User: The site on this calponin-homology (CH) domain-containing protein from Ciliophora mixes helix and loop, with charged groups, amides and aromatic rings close together. How can a nanobody cover such a surface while satisfying its polar groups?

The target sequence is: MKSKDMDAPPLSEDELNEIYNWVDSVPLSRPKKHIGRDFADGVLIAEIIQHYVPSIIDIHNYSLAHSVQQKQYNWNTLNAKVFRKMGFQITQKDIDAVIQVIPEAIERILKVIQVKLDMFLEHSEQNQVQKQEKPNEISKNQNQVNHSKSAVNNKQNDKDLVIQDQKETIEILELKIQKLEQLVKLKDSKIQQLTQKLQQAGIK

The starting nanobody is: EVQLVESGGGLVQAGESLRLSCAASGSIDSNSAMGWYRQPPGKQREGVAAIFPDGSLRYAESVKGRFAISKANAKNTVYLQMNSLRPEDTAVYYCKVSDPYDDYWGQGTQVTVSS

Backbone model:
């Protein structure tokens, strides 16, 4: 398998140097002697994610791997439990290239991850500001539920009413999350579309 | 679908040992990891030990050399041997079976270590 067969875009010399500098800036558990070999099992990727966004990763899901089977397990786990939350996936073709230590394969993947990390952190900051501007909606619902309870003589009925109100609140919040995730996907699709147009025009 | 039953928790004095067991019902995919997590009082759940499909192990730094994870494949059972217990090991211990896509958790077993 050759690196030109990967889905992740090729990197310029400047981009490669920036990736190496970035990786050197992150404290990692293993020496960085041969970046392709050192990163092939995905565990150092998990450590980079933990360094920036510890809330979306459980480092105990990953084990230092000598076998292709365990390396594949680690990359599948990253895709399903981490990269999905960041709105992207690494294709199996690209995972195969990384596990086989194909030249430049891990650097191309690291660039994709770096871009998606930057986007994820930027949207988390915007969402945090948006939450602080509208805190009263949840308060209002809680006050309404408290007034409704006074007429009920059965503790089981009181608990059932609170559970139902909480379920409705969860459903509303889940719908808001789904809409925000759709917006992110649309923006990612637009970025990919514009990148493809630049590449077709020879700009890159 | 996998159901997990933990056992072996209890109250012990510092320096003593306990052995936790977790029996998994149903068919466990060979591509599954098994492990133990704990939640100390008032704190977030944290990883303790795991055994992966290829037999490789992971331990939290705080338990290395004191805890040992093992698996009996014929029984679909994972064990946690906890030696030299300390009061800070006090927690609800949870069994977890996972693959890349799904997690299954037990209900937890209390371990209390008194000084």
């Amino acid at each position: 398998m050759k690196s030109k067969d990967m889905d992740a875009p090729p990197l310029s010399e400047d981009e490669l140097n920036e990736i190496y500098n970035w990786v050197d800036s992150v404290p990692l558990s293993r020496p960085k002697k041969h970046i392709g070999r050192d990163f092939a099992d995905g565990v150092l990727i998990a450590e980079i994610i933990q360094h920036y966004v510890p809330s979306i990763i459980d480092i105990h899901n990953y084990s230092l791997a000598h076998s292709v089977q365990q390396k594949q397990y680690n990359w599948n786990t990253l895709n399903a439990k981490v990269f999905r939350k960041m709105g992207f996936q690494i294709t199996q073709k690209d995972i195969d290239a990384v596990i086989q230590v194909i030249p430049e394969a891990i650097e191309r993947i690291l660039k994709v991850i770096q871009v998606k990390l930057d986007m994820f952190l930027e949207h988390s900051e915007q969402n945090q500001v948006q939450k602080q501007e509208k805190p009263n909606e949840i308060s209002k619902n809680q006050n309404q539920v408290n007034h409704s309870k006074s007429a009920v003589n059965n503790k089981q009925n009181d608990k059932d009413l609170v559970i139902q109100d909480q379920k409705e609140t969860i459903e509303i919040l889940e719908l808001k999350i789904q809409k925000l995730e759709q917006l992110v996907k649309l923006k990612d699709s637009k970025i990919q579309q514009l990148t493809q147009k630049l590449q077709q025009a020879g700009i890159k | 679908e996998v159901q997990l039953v933990e056992s072996g928790g209890g109250l012990v004095q510092a320096g003593e040992s306990l052995r936790l067991s977790c029996a998994a019902s149903g068919s466990i995919d060979s591509n599954s990891a098994m492990g133990w997590y704990r939640q100390p009082p008032g704190k977030q759940r944290e990883g303790v030990a795991a055994i992966f499909p290829d037999g490789s192990l992971r331990y939290a730094e705080s338990v290395k050399g004191r805890f040992a994870i093992s698996k009996a494949n014929a029984k679909n059972t994972v064990y946690l041997q906890m030696n030299s217990l300390r009061p800070e090991d006090t927690a609800v211990y949870y069994c977890k079976v996972s693959d890349p896509y799904d997690d299954y958790w037990g209900q937890g077993t209390q371990v209390t270590v008194s000084s």

Expert: It needs both shape and chemical complementarity. The structures and effects described here all come from computer prediction, not measurement. Numbering is sequential along each chain, with no antibody scheme.

At the start, the binder's CDR2 loop lays Phe52 against target Asn61, Tyr62, Ser63, Gln70 and Tyr73. In CDR3, Lys96 forms a salt bridge with target Asp58 and a hydrogen bond with Asn61, while Asp103 pairs with target Lys81. Framework Tyr37 also hydrogen-bonds to Asp58.

User: What happens with lysine in place of Arg58 and leucine in place of Tyr59, both in the binder's CDR2?

Expert: The pair is predicted to be neutral, so the starting design remains the running best. Lysine keeps arginine's hydrogen bonds to the backbone of target Ile59 and Tyr62 and its contact with His60, though it no longer packs against Ile59. One long, positive donor apparently substitutes for another. Binder Tyr59 only grazes His60, so leucine gives up little.

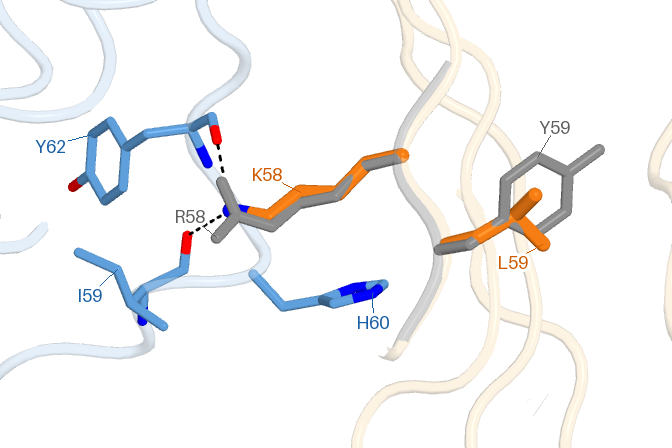
Lysine in place of Arg58 and leucine in place of Tyr59, with the old binder overlaid on the new pose, old side chains gray, new ones orange, and target Ile59, His60 and Tyr62 blue. Throughout, dashed lines are the polar contacts of just the one model drawn; the discussion ignores those that don't recur across predictions.

User: How about tyrosine in place of Leu57 in CDR2, with leucine in place of Pro100 in CDR3?

Expert: This variant scores below the running best. Proline rests on target Tyr73, Asn76 and Thr77, whereas leucine touches Asn76 and Ala80. Position 57 skims target Ser63 either way. Binder Ser98 gains a hydrogen bond to Lys81, but Phe52 loses target Gln70 and Asp54 loses its bond to target Ser67. Proline's rigid ring may help seat CDR3 on the helix.

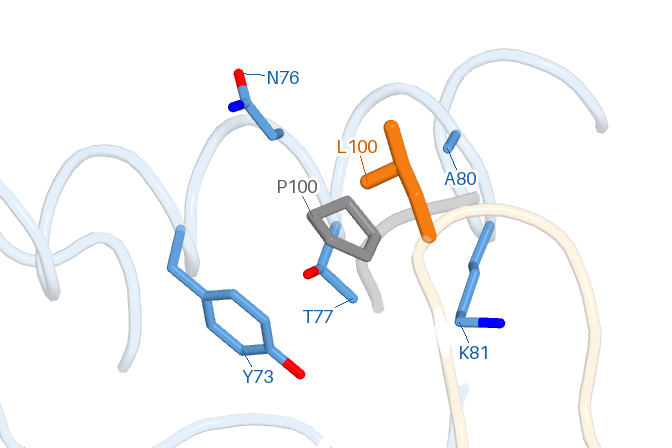
Leucine in place of Pro100, near target Tyr73, Asn76, Thr77, Ala80 and Lys81.

User: And phenylalanine in place of Arg58, with isoleucine in place of Tyr101 in CDR3?

Expert: Predicted binding is much weaker, and no reliable complex emerges. Phenylalanine cannot make arginine's hydrogen bonds to the target backbone, and isoleucine replaces the ring resting on target Ala80. Either change could be responsible.

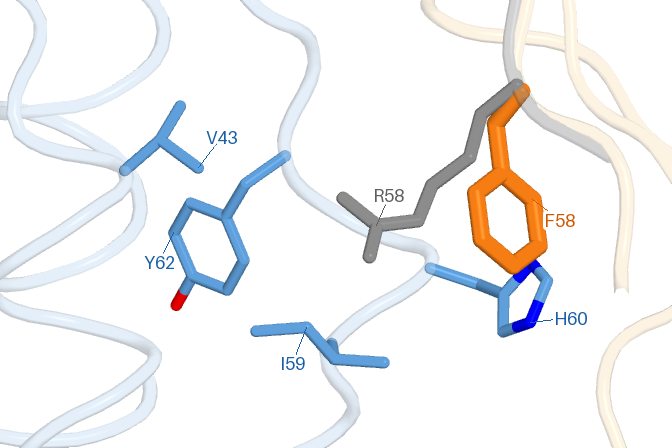
Phenylalanine in place of Arg58, overlaid on the earlier pose beside target Val43, Ile59, His60 and Tyr62.

User: What about tryptophan in place of Ala33 in CDR1 and tryptophan in place of Arg58?

Expert: The variant comes out far behind in the prediction, with its placement uncertain. Ala33 only brushes target Tyr73, and Arg58 reaches the loop around target His60. Two large, rigid rings may be more than these spaces accept.

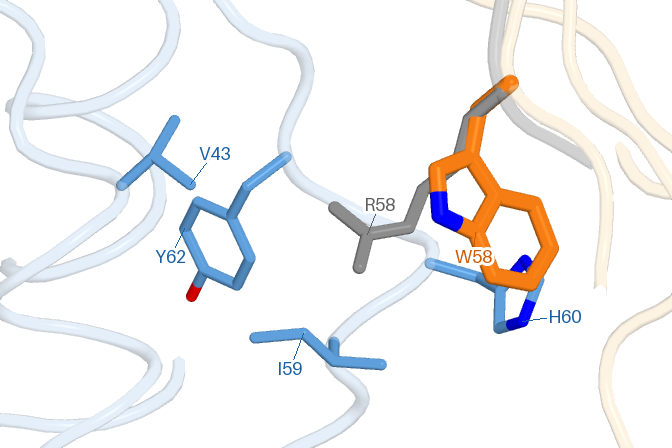
Tryptophan in place of Arg58, overlaid on the earlier pose near target Val43, Ile59, His60 and Tyr62.

User: Suppose the binder has valine in place of Asn31 in CDR1 and aspartate in place of Ala50 in CDR2?

Expert: These mutations are predicted to be strongly deleterious, leaving no dependable model of the complex. The original residues make only glancing contact, with target Tyr73 and His60 respectively, so lost contacts explain little. Partly burying a new charge at position 50 is one possible cost.

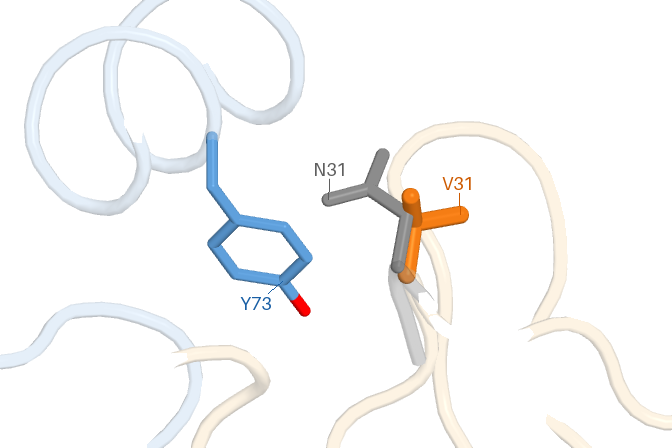
Valine in place of Asn31, with target Tyr73.

User: How does it fare with glutamine in place of Asp54, tryptophan in place of Ser56, threonine in place of Asp99 and serine in place of Tyr101?

Expert: It is a poorer predicted binder. In CDR2, hydrogen bonds to target Ser67 and Ser63 give way to packing, Gln54 against Gln69 and Trp56 against Gln70. In CDR3, Thr99 keeps the main-chain bond to target Lys81, but Ser101 no longer covers Ala80. Binder Phe52, Arg58 and Pro100 also lose some packing, and new contacts from Tyr37 and Ser98 apparently do not compensate.

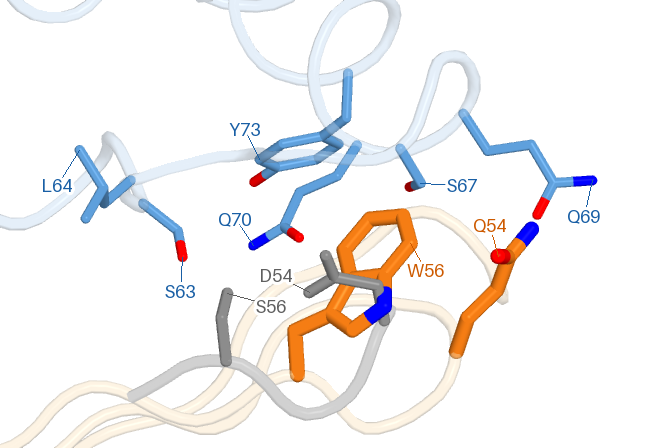
Tryptophan in place of Ser56 and glutamine in place of Asp54, among target Ser63, Leu64, Ser67, Gln69, Gln70 and Tyr73.

User: What about phenylalanine in place of Pro53 and leucine in place of Tyr59, both in CDR2?

Expert: This variant scores above the running best and replaces it, so both mutations carry forward. Proline touches only target Tyr73, while phenylalanine spreads across Gln69, Gln70 and Tyr73. A flat ring suits a tyrosine and the hydrocarbon stems of glutamines. Binder Asp54 loses its bond to Ser67, evidently at a tolerable cost. Leu59 hardly contacts the target and also appears in the neutral variant, so Phe53 is the likelier contributor.

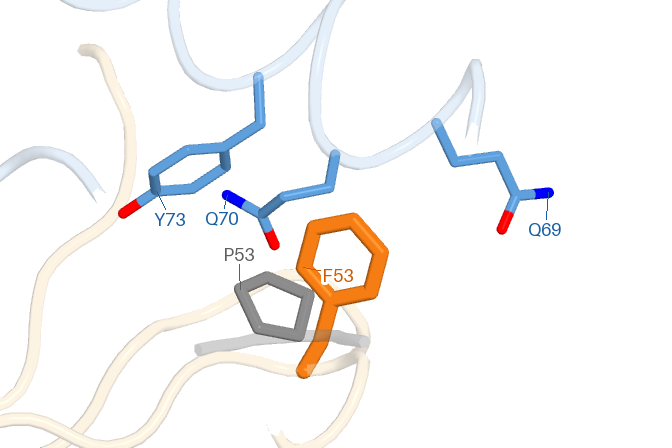
Phenylalanine in place of Pro53, with target Gln69, Gln70 and Tyr73.

User: And tyrosine in place of Phe53, with tyrosine in place of Asp99?

Expert: Predicted binding is weaker. Tyr53 merely grazes target Gln69 and Gln70 and loses Tyr73, perhaps because its hydroxyl displaces the ring. Tyr99 retains the main-chain bond to target Lys81, though it removes a negative charge nearby. Binder Pro100 gains a backbone bond to Lys81 but leaves Thr77.

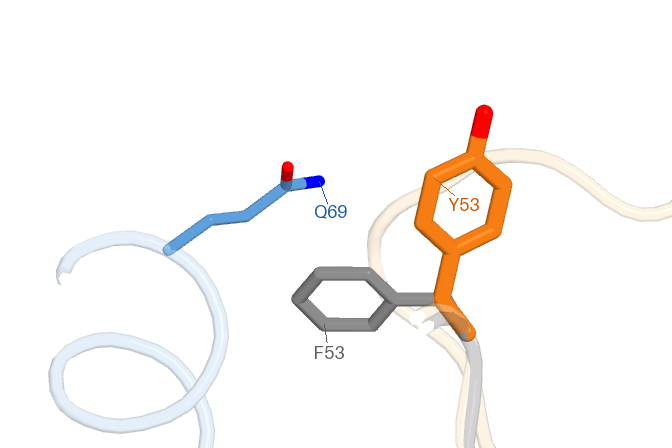
Tyrosine in place of Phe53 near target Gln69, with the old binder overlaid on the new pose.

User: What follows from arginine in place of Ser56 and leucine in place of Lys96?

Expert: The variant scores far below the running best and has no convincing docked position. Leucine can make neither lysine's salt bridge to target Asp58 nor its hydrogen bond to Asn61. Arginine also puts a long, charged chain where a small serine bonds to target Ser63. Both are plausible costs.

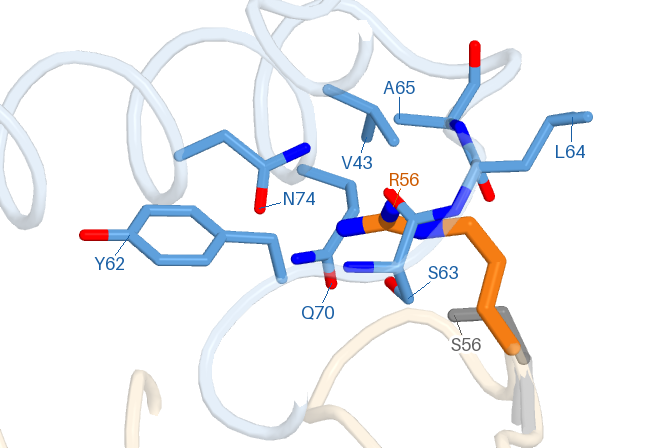
Arginine in place of Ser56, overlaid on the earlier pose among target Val43, Tyr62, Ser63, Leu64, Ala65, Gln70 and Asn74.

User: How about isoleucine in place of Ala33, valine in place of Phe52, serine in place of Arg58 and asparagine in place of Asp103?

Expert: This is a much poorer predicted binder, without a trustworthy pose. Valine is probably too small to span Phe52's patch, from target Asn61 to Tyr73, and asparagine lacks the charge for a salt bridge with Lys81. Position 33 also gains bulk while 58 loses reach, so no single cause can be assigned.

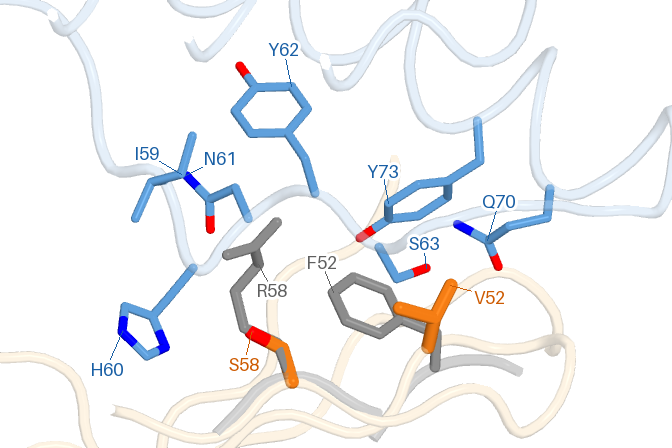
Valine in place of Phe52 and serine in place of Arg58, overlaid on the earlier pose by target Ile59, His60, Asn61, Tyr62, Ser63, Gln70 and Tyr73.

User: What about histidine in place of Ser32 in CDR1 and serine in place of Asp54 in CDR2?

Expert: The pair is predicted to be beneficial and joins the running best. Asp54 only packs against target Gln70, whereas serine also hydrogen-bonds to it, suggesting that a small hydroxyl suits this amide. His32 lightly touches target Tyr73, where serine has no lasting contact, and binder Leu57 gains a backbone bond to Ser63. Either mutation may contribute.

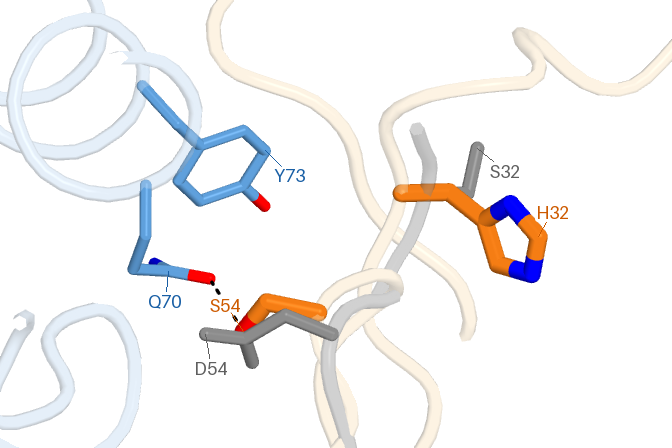
Serine in place of Asp54 and histidine in place of Ser32, near target Gln70 and Tyr73, with the old binder overlaid on the new pose.

User: And phenylalanine in place of Ala33, asparagine in place of Leu57, tryptophan in place of Arg58 and methionine in place of Ser98?

Expert: The prediction puts this variant far behind. Asn57 loses the bond to target Ser63, Trp58 trades contacts with Ile59 and Tyr62 for a bond to the His60 backbone, and binder Tyr37 stops packing against Asp58. Yet Phe33 and Met98 both settle against target Asn61, Met98 also meets Lys81, and binder Asn31 and Pro100 gain hydrogen bonds. The contacts do not readily explain so large a drop.

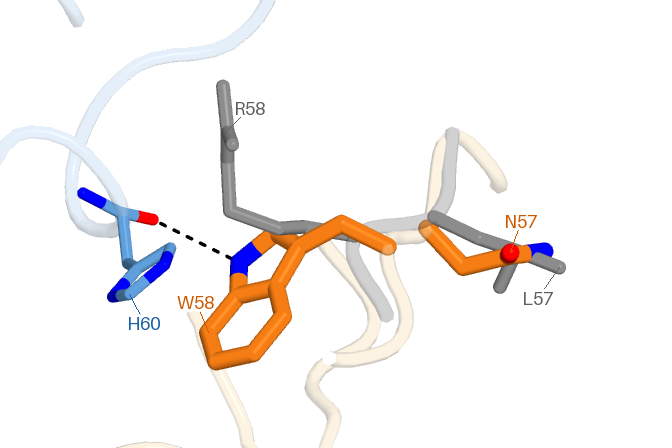
Tryptophan in place of Arg58 and asparagine in place of Leu57, by target His60, with the old binder overlaid on the new pose.

User: What happens with isoleucine in place of Ala33 and serine in place of Phe53?

Expert: Predicted binding is far weaker. Serine only skims target Gln70, abandoning the surface the ring covers. Ile33 packs against target Asn61 and Tyr73, and binder Asn31 gains a backbone bond to Tyr73, but Phe52 loses Gln70 and Tyr73, and Ser54 loses its hydrogen bond. Isoleucine may crowd Phe52 just as its neighboring ring disappears.

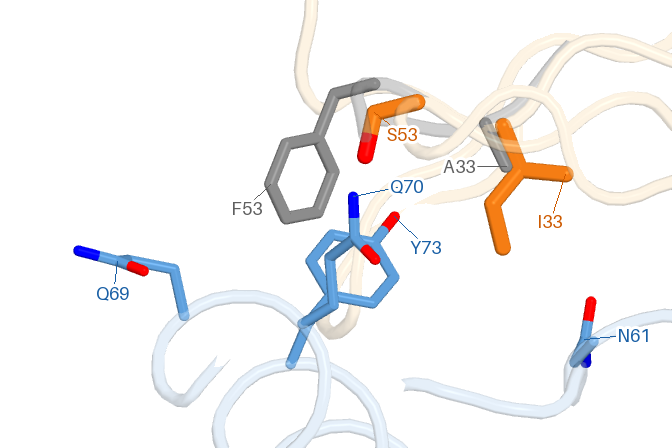
Serine in place of Phe53 and isoleucine in place of Ala33, with target Asn61, Gln69, Gln70 and Tyr73.

User: How about serine in place of Asp29, glycine in place of Ser56, valine in place of Arg58 and asparagine in place of Asp102?

Expert: This variant comes out ahead in the prediction and becomes the running best. Val58 keeps contact with target His60 but gives up Ile59 and Tyr62, and binder positions 56 and 57 lose their bonds to Ser63. Position 29 in CDR1 stays clear of the target, and 102 in CDR3 still just brushes Lys81. The contacts do not account for the gain, but Arg58's hydrogen bonds appear dispensable in this setting.

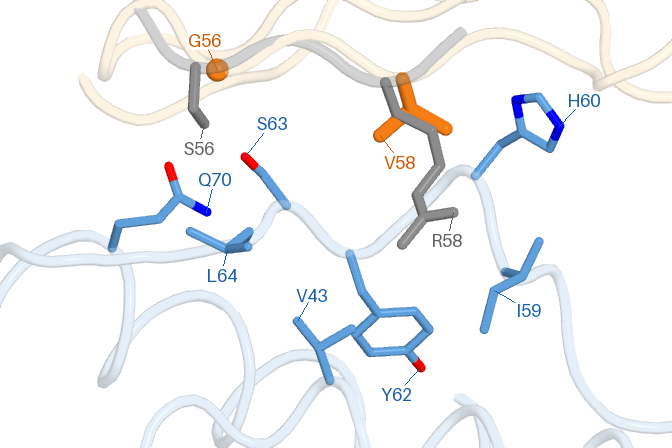
Valine in place of Arg58 and glycine in place of Ser56, among target Val43, Ile59, His60, Tyr62, Ser63, Leu64 and Gln70.

User: What about valine in place of Tyr101 and histidine in place of Asp103?

Expert: Together they are predicted to be highly deleterious, and the binder's position becomes uncertain. Histidine removes the negative partner of target Lys81, and valine offers less surface to Ala80. This end of the interface may depend on either or both.

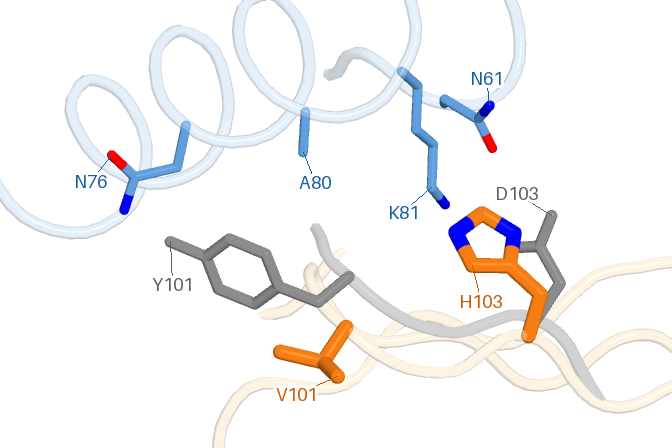
Histidine in place of Asp103 and valine in place of Tyr101, overlaid on the earlier pose near target Asn61, Asn76, Ala80 and Lys81.

User: And phenylalanine in place of Ser98, with threonine in place of Asp99?

Expert: The variant scores far below the running best, with no credible complex. Ser98 sits lightly among target Asn61, Tyr73 and Lys81, where a ring may not fit. Threonine at 99 keeps its main-chain bond to Lys81 in an earlier variant, which makes crowding at 98 a suspect, though the lost charge could matter too.

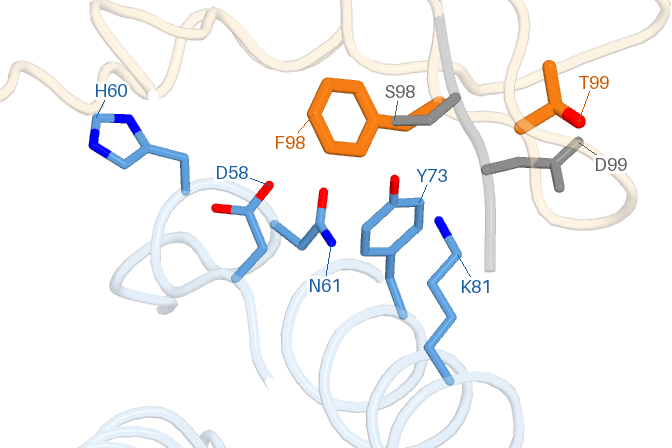
Phenylalanine in place of Ser98 and threonine in place of Asp99, overlaid on the earlier pose by target Asp58, His60, Asn61, Tyr73 and Lys81.

User: Which design is best overall?

Expert: The one carrying Ser29, His32, Phe53, Ser54, Gly56, Val58, Leu59 and Asn102. It is a far better predicted binder than the start, with a confidently modelled interface.

Its sequence is: EVQLVESGGGLVQAGESLRLSCAASGSISSNHAMGWYRQPPGKQREGVAAIFFSGGLVLAESVKGRFAISKANAKNTVYLQMNSLRPEDTAVYYCKVSDPYNDYWGQGTQVTVSS

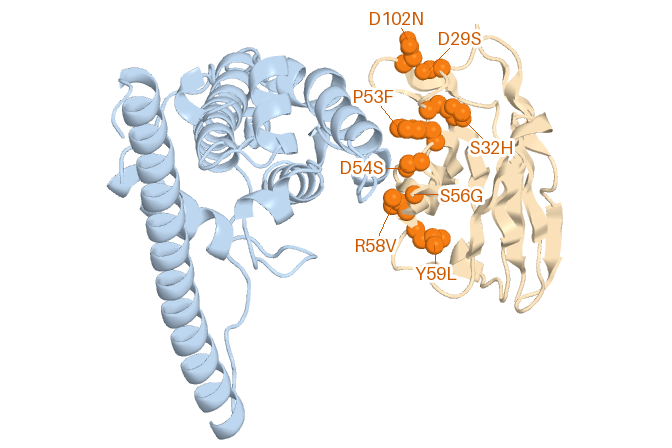
The whole final complex, with the target pale blue, the binder pale orange and side chains that differ from the start as orange spheres.

User: What does this target want from a binder?

Expert: The predictions favor phenylalanines at binder positions 52 and 53, covering the target around Gln70 and Tyr73, with a small hydrogen-bonding serine at 54. They favor keeping Lys96 and Tyr37 against target Asp58, Asp103 and the Asp99 backbone against Lys81, and Pro100 and Tyr101 along the helix from Tyr73 to Ala80. Beside target His60, position 58 accommodates arginine, lysine or compact valine.

They disfavor aromatic rings at 58, larger side chains at 33, 56 and 98, tyrosine or serine at 53, and removing either salt bridge. Because every variant combines mutations, these preferences are inferences from the overall pattern.